Side-chain changes in a nanobody against a Streptomyces protein

The target was a Streptomyces protein containing a glycosyl hydrolase family 98 putative carbohydrate-binding module.

Target sequence, possibly a single domain: MTMHARGSVTIDLNRRCSSYRALAGVDDLTLGVGAARFSVYGDGGRLWRSPVLRGRGKAVPVQVGISGQKTIRLVVEAEKPLGGLALADWARSVISCG

Starting nanobody, numbered sequentially along the chain: EVQLLESGGGEVQPGGSLRLSCAASGFTFSSNAMSWYRQAPGKQREWVSTISKNGSTNYAESVKGRFTISRDNAKNTLYLQMSSLRAEDTAVYYCATLLLLYEKHEIIIDTYWGQGTLVTVKP

All structures and outcomes here were computed, and none was checked by experiment.

The first mutant carried N54D, at a position in the nanobody's CDR2 with no lasting target contact. It came out level in the prediction with the starting design, which remained the reference. The aspartate made no lasting contact either, probably explaining why the added charge mattered so little.

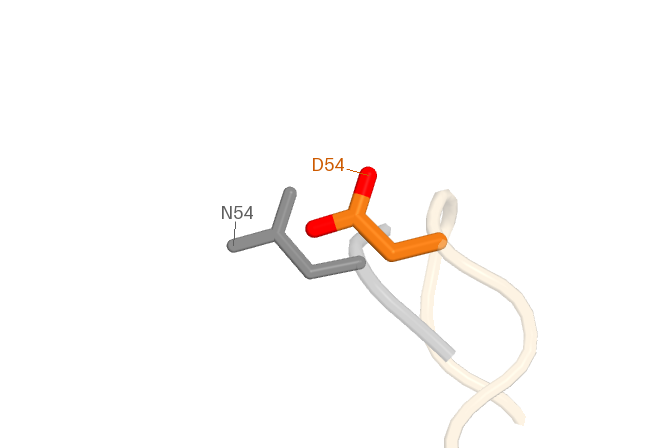
N54D, with the old side chain gray and the new one orange; target residues, blue in the close-ups, are here too distant to be drawn. Dashes in these pictures mark polar contacts in a single prediction; only those that persist from model to model count as bonds in the text.

I107Y changed a CDR3 residue that lay against target I95 and C97 and shared a backbone hydrogen bond with I95. This mutant came out far behind in the prediction, and it could not be placed reliably on the target. Backbone pairing holds a side chain close to its neighbors, so the larger tyrosine may have had no room.

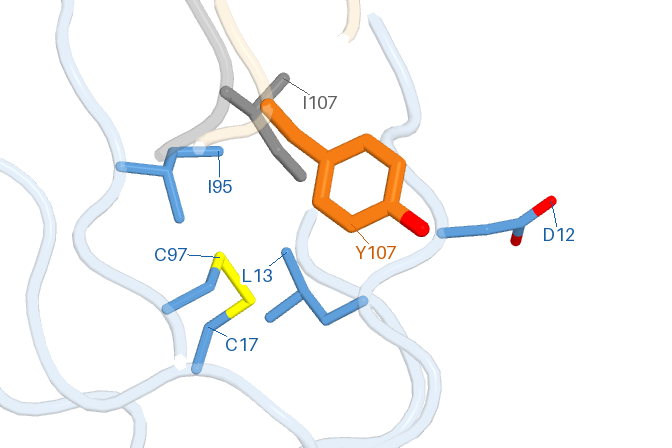
I107Y laid onto the reference pose, with target D12, L13, C17, I95 and C97.

H105W+I107Y combined the same tyrosine with a change at binder H105, whose backbone was hydrogen bonded to that of target C97. The prediction put the pair far behind the reference. No dependable binding arrangement emerged. Since I107Y alone had done as much, the effect of the tryptophan could not be judged.

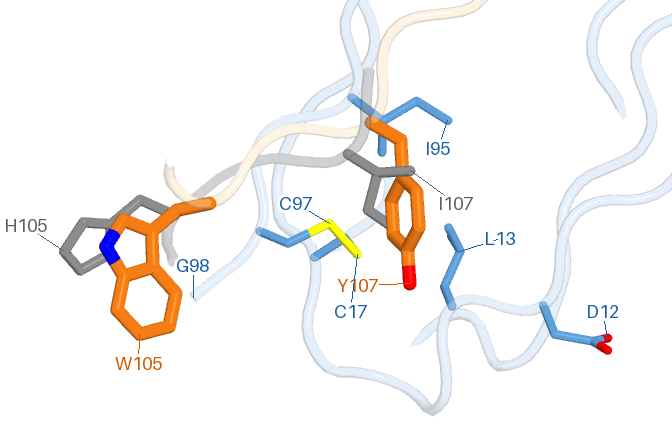
H105W+I107Y near target D12, L13, C17, I95, C97 and G98.

I109Y altered a CDR3 isoleucine that nestled among target M1, I11, S93 and I95 and paired its backbone with S93. The mutant fell far behind, with no trustworthy position on the target. This largely nonpolar patch probably could not accommodate a long, rigid ring tipped with a hydroxyl.

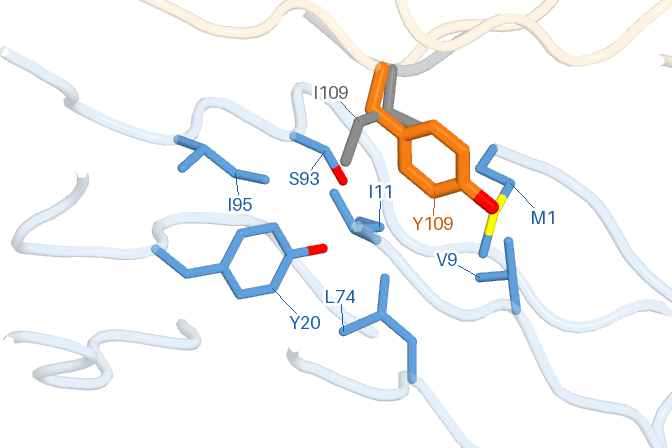
I109Y among target M1, V9, I11, Y20, L74, S93 and I95.

N54D+N58E+K104P changed two CDR2 residues and one in CDR3, none in regular contact with the target. The result was about even with the reference, and the changes were not kept. The new residues also stayed off the interface, which may be why both a more negative charge and a proline were tolerated.

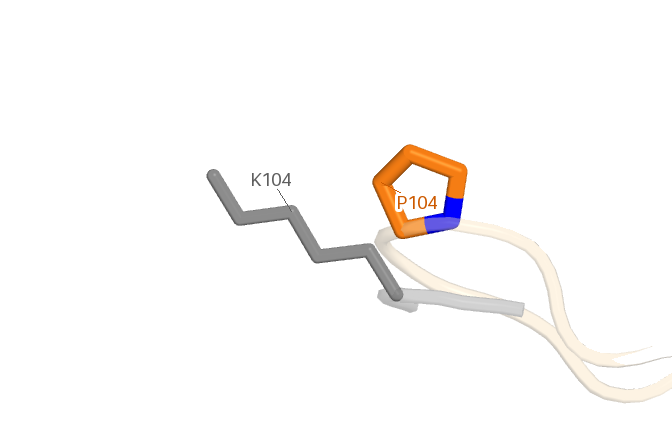
K104P, with no target residue near enough to be drawn.

In E106T+D110W, the binder's old glutamate had rested on target V94, while its aspartate had only grazed target M1. This mutant finished far behind in the prediction, and its placement was uncertain. Either the shorter, branched threonine or the bulky tryptophan could have disturbed CDR3.

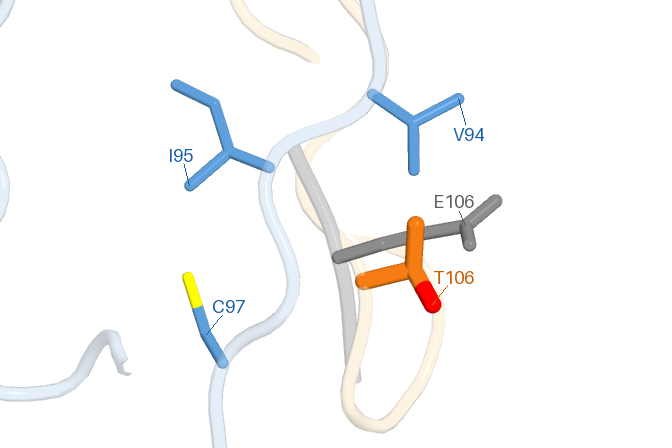
E106T beside target V94, I95 and C97.

D110F replaced only that aspartate, with its faint contact to target M1. It came out far behind, without a reliable model of the complex. So faint a contact did not explain the loss. The aspartate may have supported the shape of the loop, and the result suggested that D110W could have sufficed to set back the previous mutant.

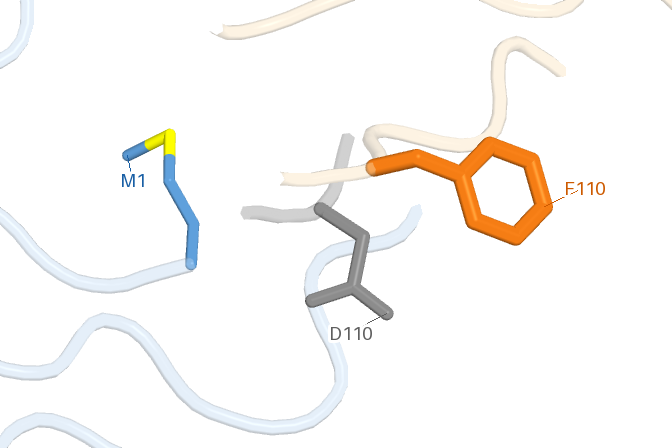
D110F beside target M1.

Y102R+H105S+I107L changed a binder tyrosine that brushed target D12, along with the residues paired to the backbones of target C97 and I95. The combination trailed the reference by a wide margin and gave no contacts that could be trusted. Leucine branches differently from isoleucine and may have fitted poorly at binder position 107, but no change was isolated.

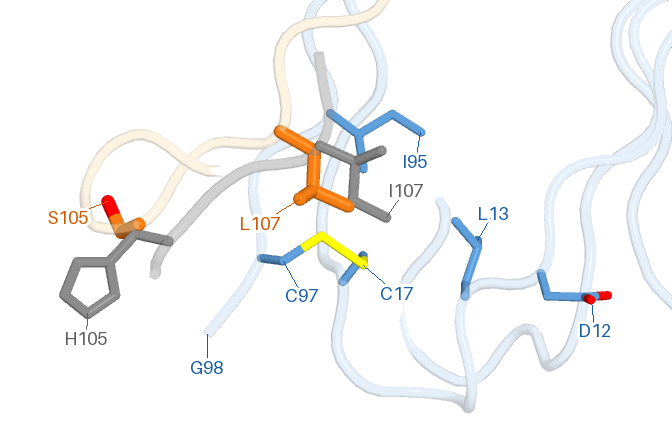
H105S and I107L near target D12, L13, C17, I95, C97 and G98.

Y102R+I108R changed two marginal binder residues: Y102 brushed target D12, and I108 skimmed target S93. The mutant came out ahead in the prediction and became the reference. Binder R102 formed a hydrogen bond to the backbone of target D12, while R108 lightly touched target S93 and V94. Arginine's reach and hydrogen bond donors plausibly suited these polar edges better than the old side chains did, though the gain could not be assigned to either change. Y102R now seemed an unlikely cause of the preceding loss.

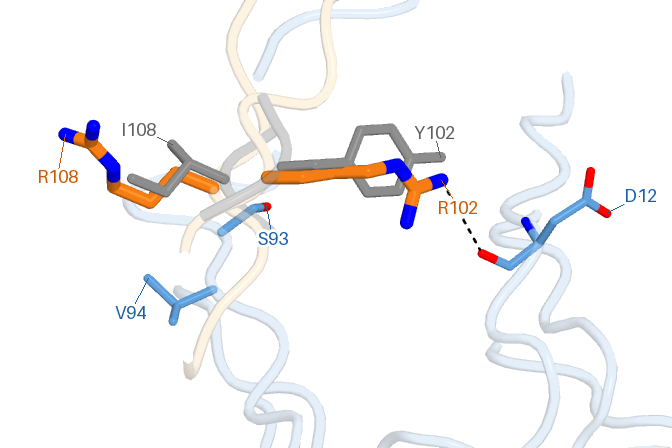
Y102R+I108R with target D12, S93 and V94.

I109L changed an isoleucine that, in the new reference, lay against target M1, S93 and I95. The prediction was essentially a tie, so the reference stood. Leucine kept those contacts and the backbone bond to target S93, and also reached target I11. Set beside I109Y, this suggested that the site accepted a medium aliphatic side chain with either branching pattern.

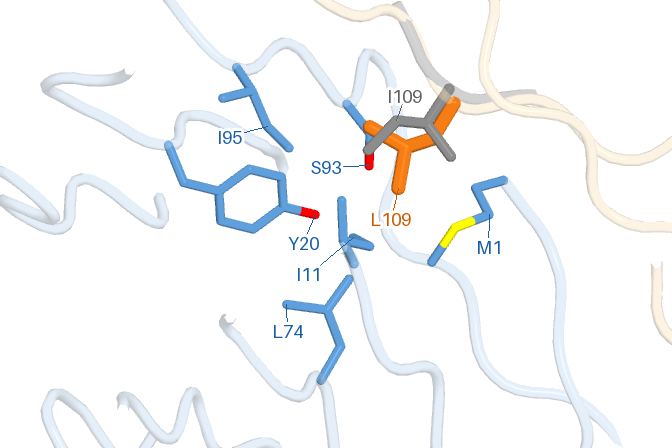
I109L among target M1, I11, Y20, L74, S93 and I95.

D110K reversed the charge of the binder aspartate that grazed target M1. It came out behind, though less severely than D110F. The lysine had no persistent target contact. With both aromatic and positive replacements losing ground, the aspartate's small size or negative charge seemed to matter indirectly, perhaps through loop conformation.

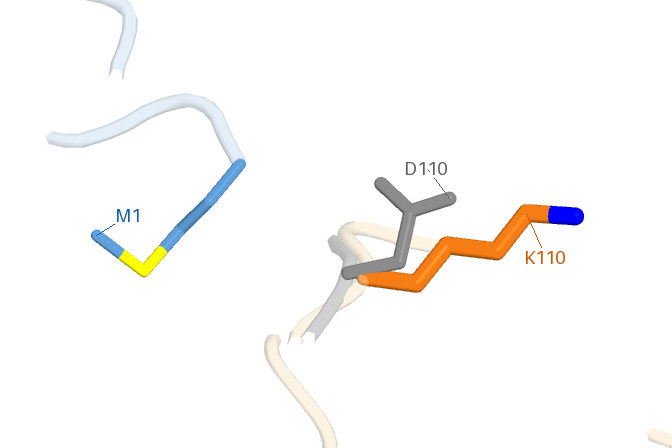
D110K beside target M1.

L100I+K104R+I109L involved binder L100, which leaned on target I11, K104, which just reached target C97, and I109, seated on target M1, S93 and I95. Together the changes moved ahead in the prediction, and all three entered the reference. Binder I100 only brushed target T10 and I11, and R104 skimmed target R16. Binder L109 lay against target M1, I11 and S93 and kept its backbone bond. These contacts offered no clear reason for the gain. Because I109L alone had been neutral, the benefit presumably came from the other changes or from the combination.

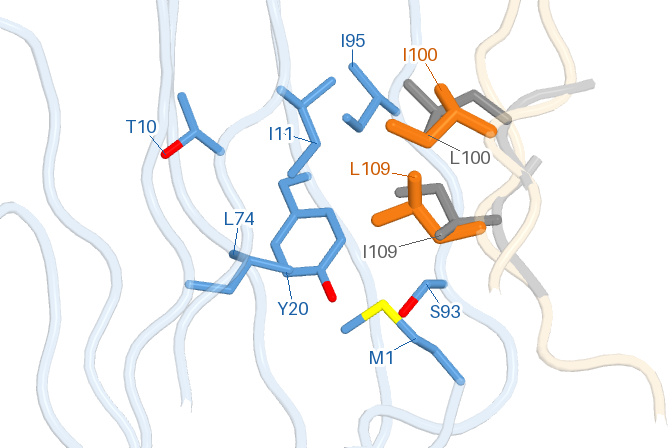
L100I and I109L with target M1, T10, I11, Y20, L74, S93 and I95.

E106G removed the binder side chain that rested on target V94. The mutant landed far behind and had no credible docked arrangement. Glycine offered nothing to cover the valine as glutamate's methylene groups could, and it probably loosened the backbone between two residues that hydrogen bonded to the target.

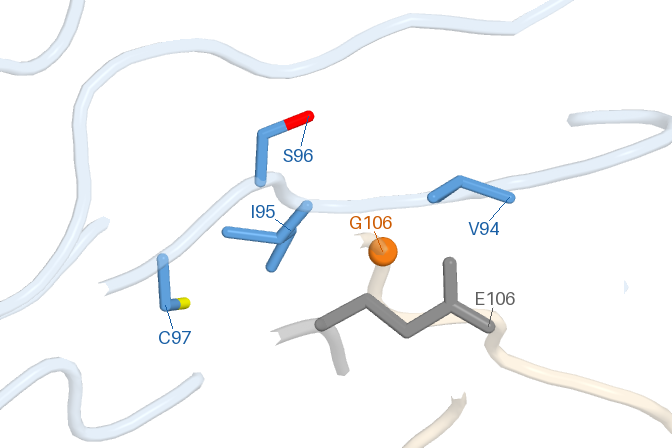
E106G laid onto the reference pose, with target V94, I95, S96 and C97.

I107L+T111V changed the binder isoleucine lying on target I95 and C97, plus a threonine that touched target T2 and hydrogen bonded to its backbone. In the prediction this pair was far behind, and its position on the target was unresolved. Valine resembles threonine in shape but lacks the hydroxyl, so it may have forfeited that bond. I107L had now appeared in two large losses, although never alone, and either change could have been responsible.

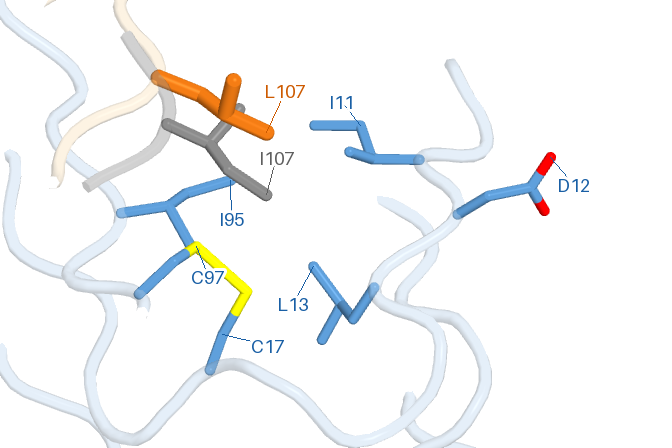
I107L near target I11, D12, L13, C17, I95 and C97.

R104P replaced the binder arginine that skimmed target R16. It came out neither ahead nor behind, and arginine was retained. Proline made only glancing contacts with target R16 and C97. As the earlier mutant containing K104P had suggested, this position seemed to ask little of its side chain.

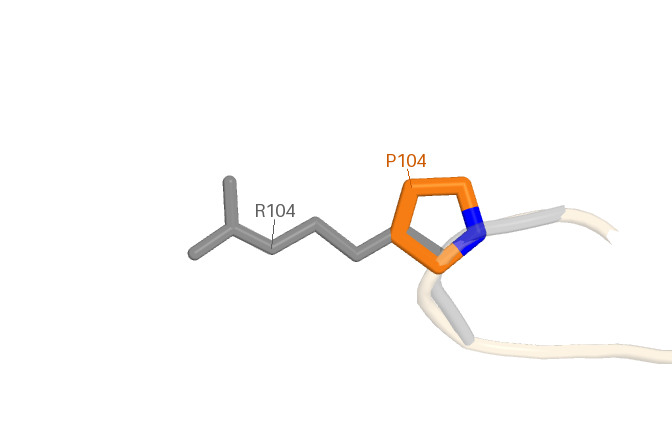
R104P, with no target residue within drawing distance.

R102W+H105F changed the binder arginine bonded to the backbone of target D12 and the histidine whose backbone paired with target C97. The mutant dropped far behind the reference. Binder F105 kept the backbone pairing, but W102 merely brushed target D12, and a contact between framework R45 and target L87 disappeared. Losing the arginine's hydrogen bond, perhaps with a shift of the whole nanobody, was a plausible cause, although the phenylalanine may also have contributed.

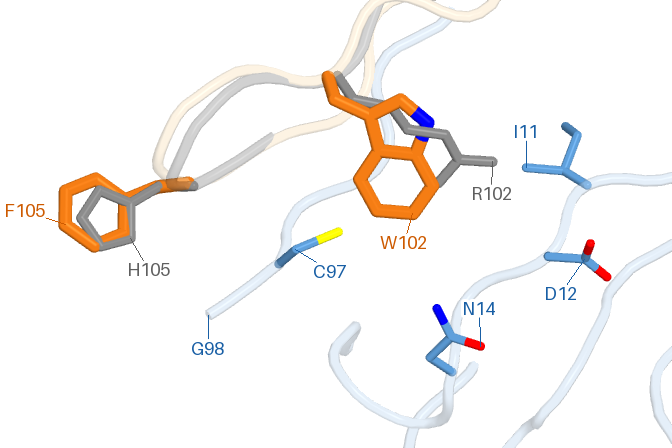
R102W+H105F with target I11, D12, N14, C97 and G98.

L98I changed a CDR3 leucine that sat against target M1 and V9. The prediction placed it ahead, and it became the reference. Binder I98 retained the contact with target M1 but not V9, while binder I107 gained one with target I11. Isoleucine favors an extended backbone and may have adjusted how CDR3 lay on the target, improving the fit farther along the loop.

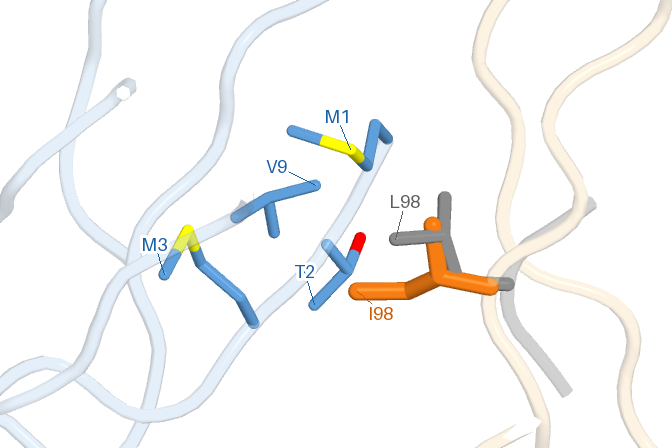
L98I beside target M1, T2, M3 and V9.

This last reference, carrying L98I+L100I+Y102R+K104R+I108R+I109L, was the best design overall. It came out far ahead of the start in the prediction, with moderate confidence in its modelled interface.

Final sequence: EVQLLESGGGEVQPGGSLRLSCAASGFTFSSNAMSWYRQAPGKQREWVSTISKNGSTNYAESVKGRFTISRDNAKNTLYLQMSSLRAEDTAVYYCATILILRERHEIRLDTYWGQGTLVTVKP

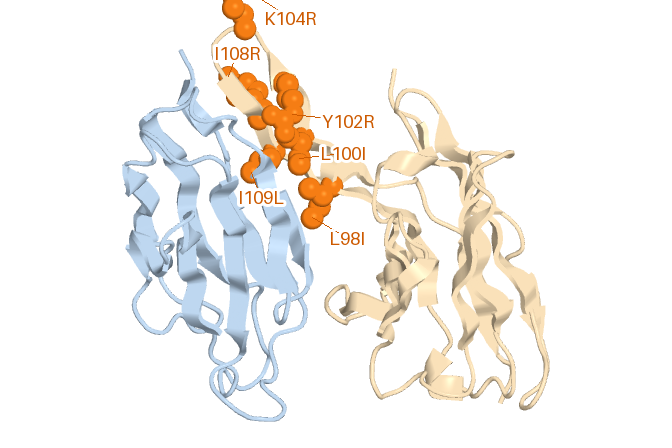
The final complex, with the target pale blue, the binder pale orange and side chains that differ from the start as orange spheres.

The predictions favored a CDR3 running alongside target residues 93 to 97, with binder H105, I107 and L109 pairing their backbones with target C97, I95 and S93. Medium aliphatic side chains covered the nonpolar surface around target M1, I11 and I95: isoleucine at binder positions 98, 100 and 107, and leucine or isoleucine at 109. Around them, the favored design had R102 and T111 hydrogen bonding to the target backbone and E106 covering target V94. The nanobody's framework added Y37 and R45 on target L87, W47 on target H4 and W113 on target T2, though these positions were never varied.

The predictions argued against tyrosine at binder position 107 or 109, glycine at 106, and replacing D110 despite its slight contact. Leucine at 107, valine at 111 and tryptophan at 102 were suspect, but appeared only in combinations. Binder positions 54, 58 and 104 tolerated the changes tried and looked like the safest places for variation.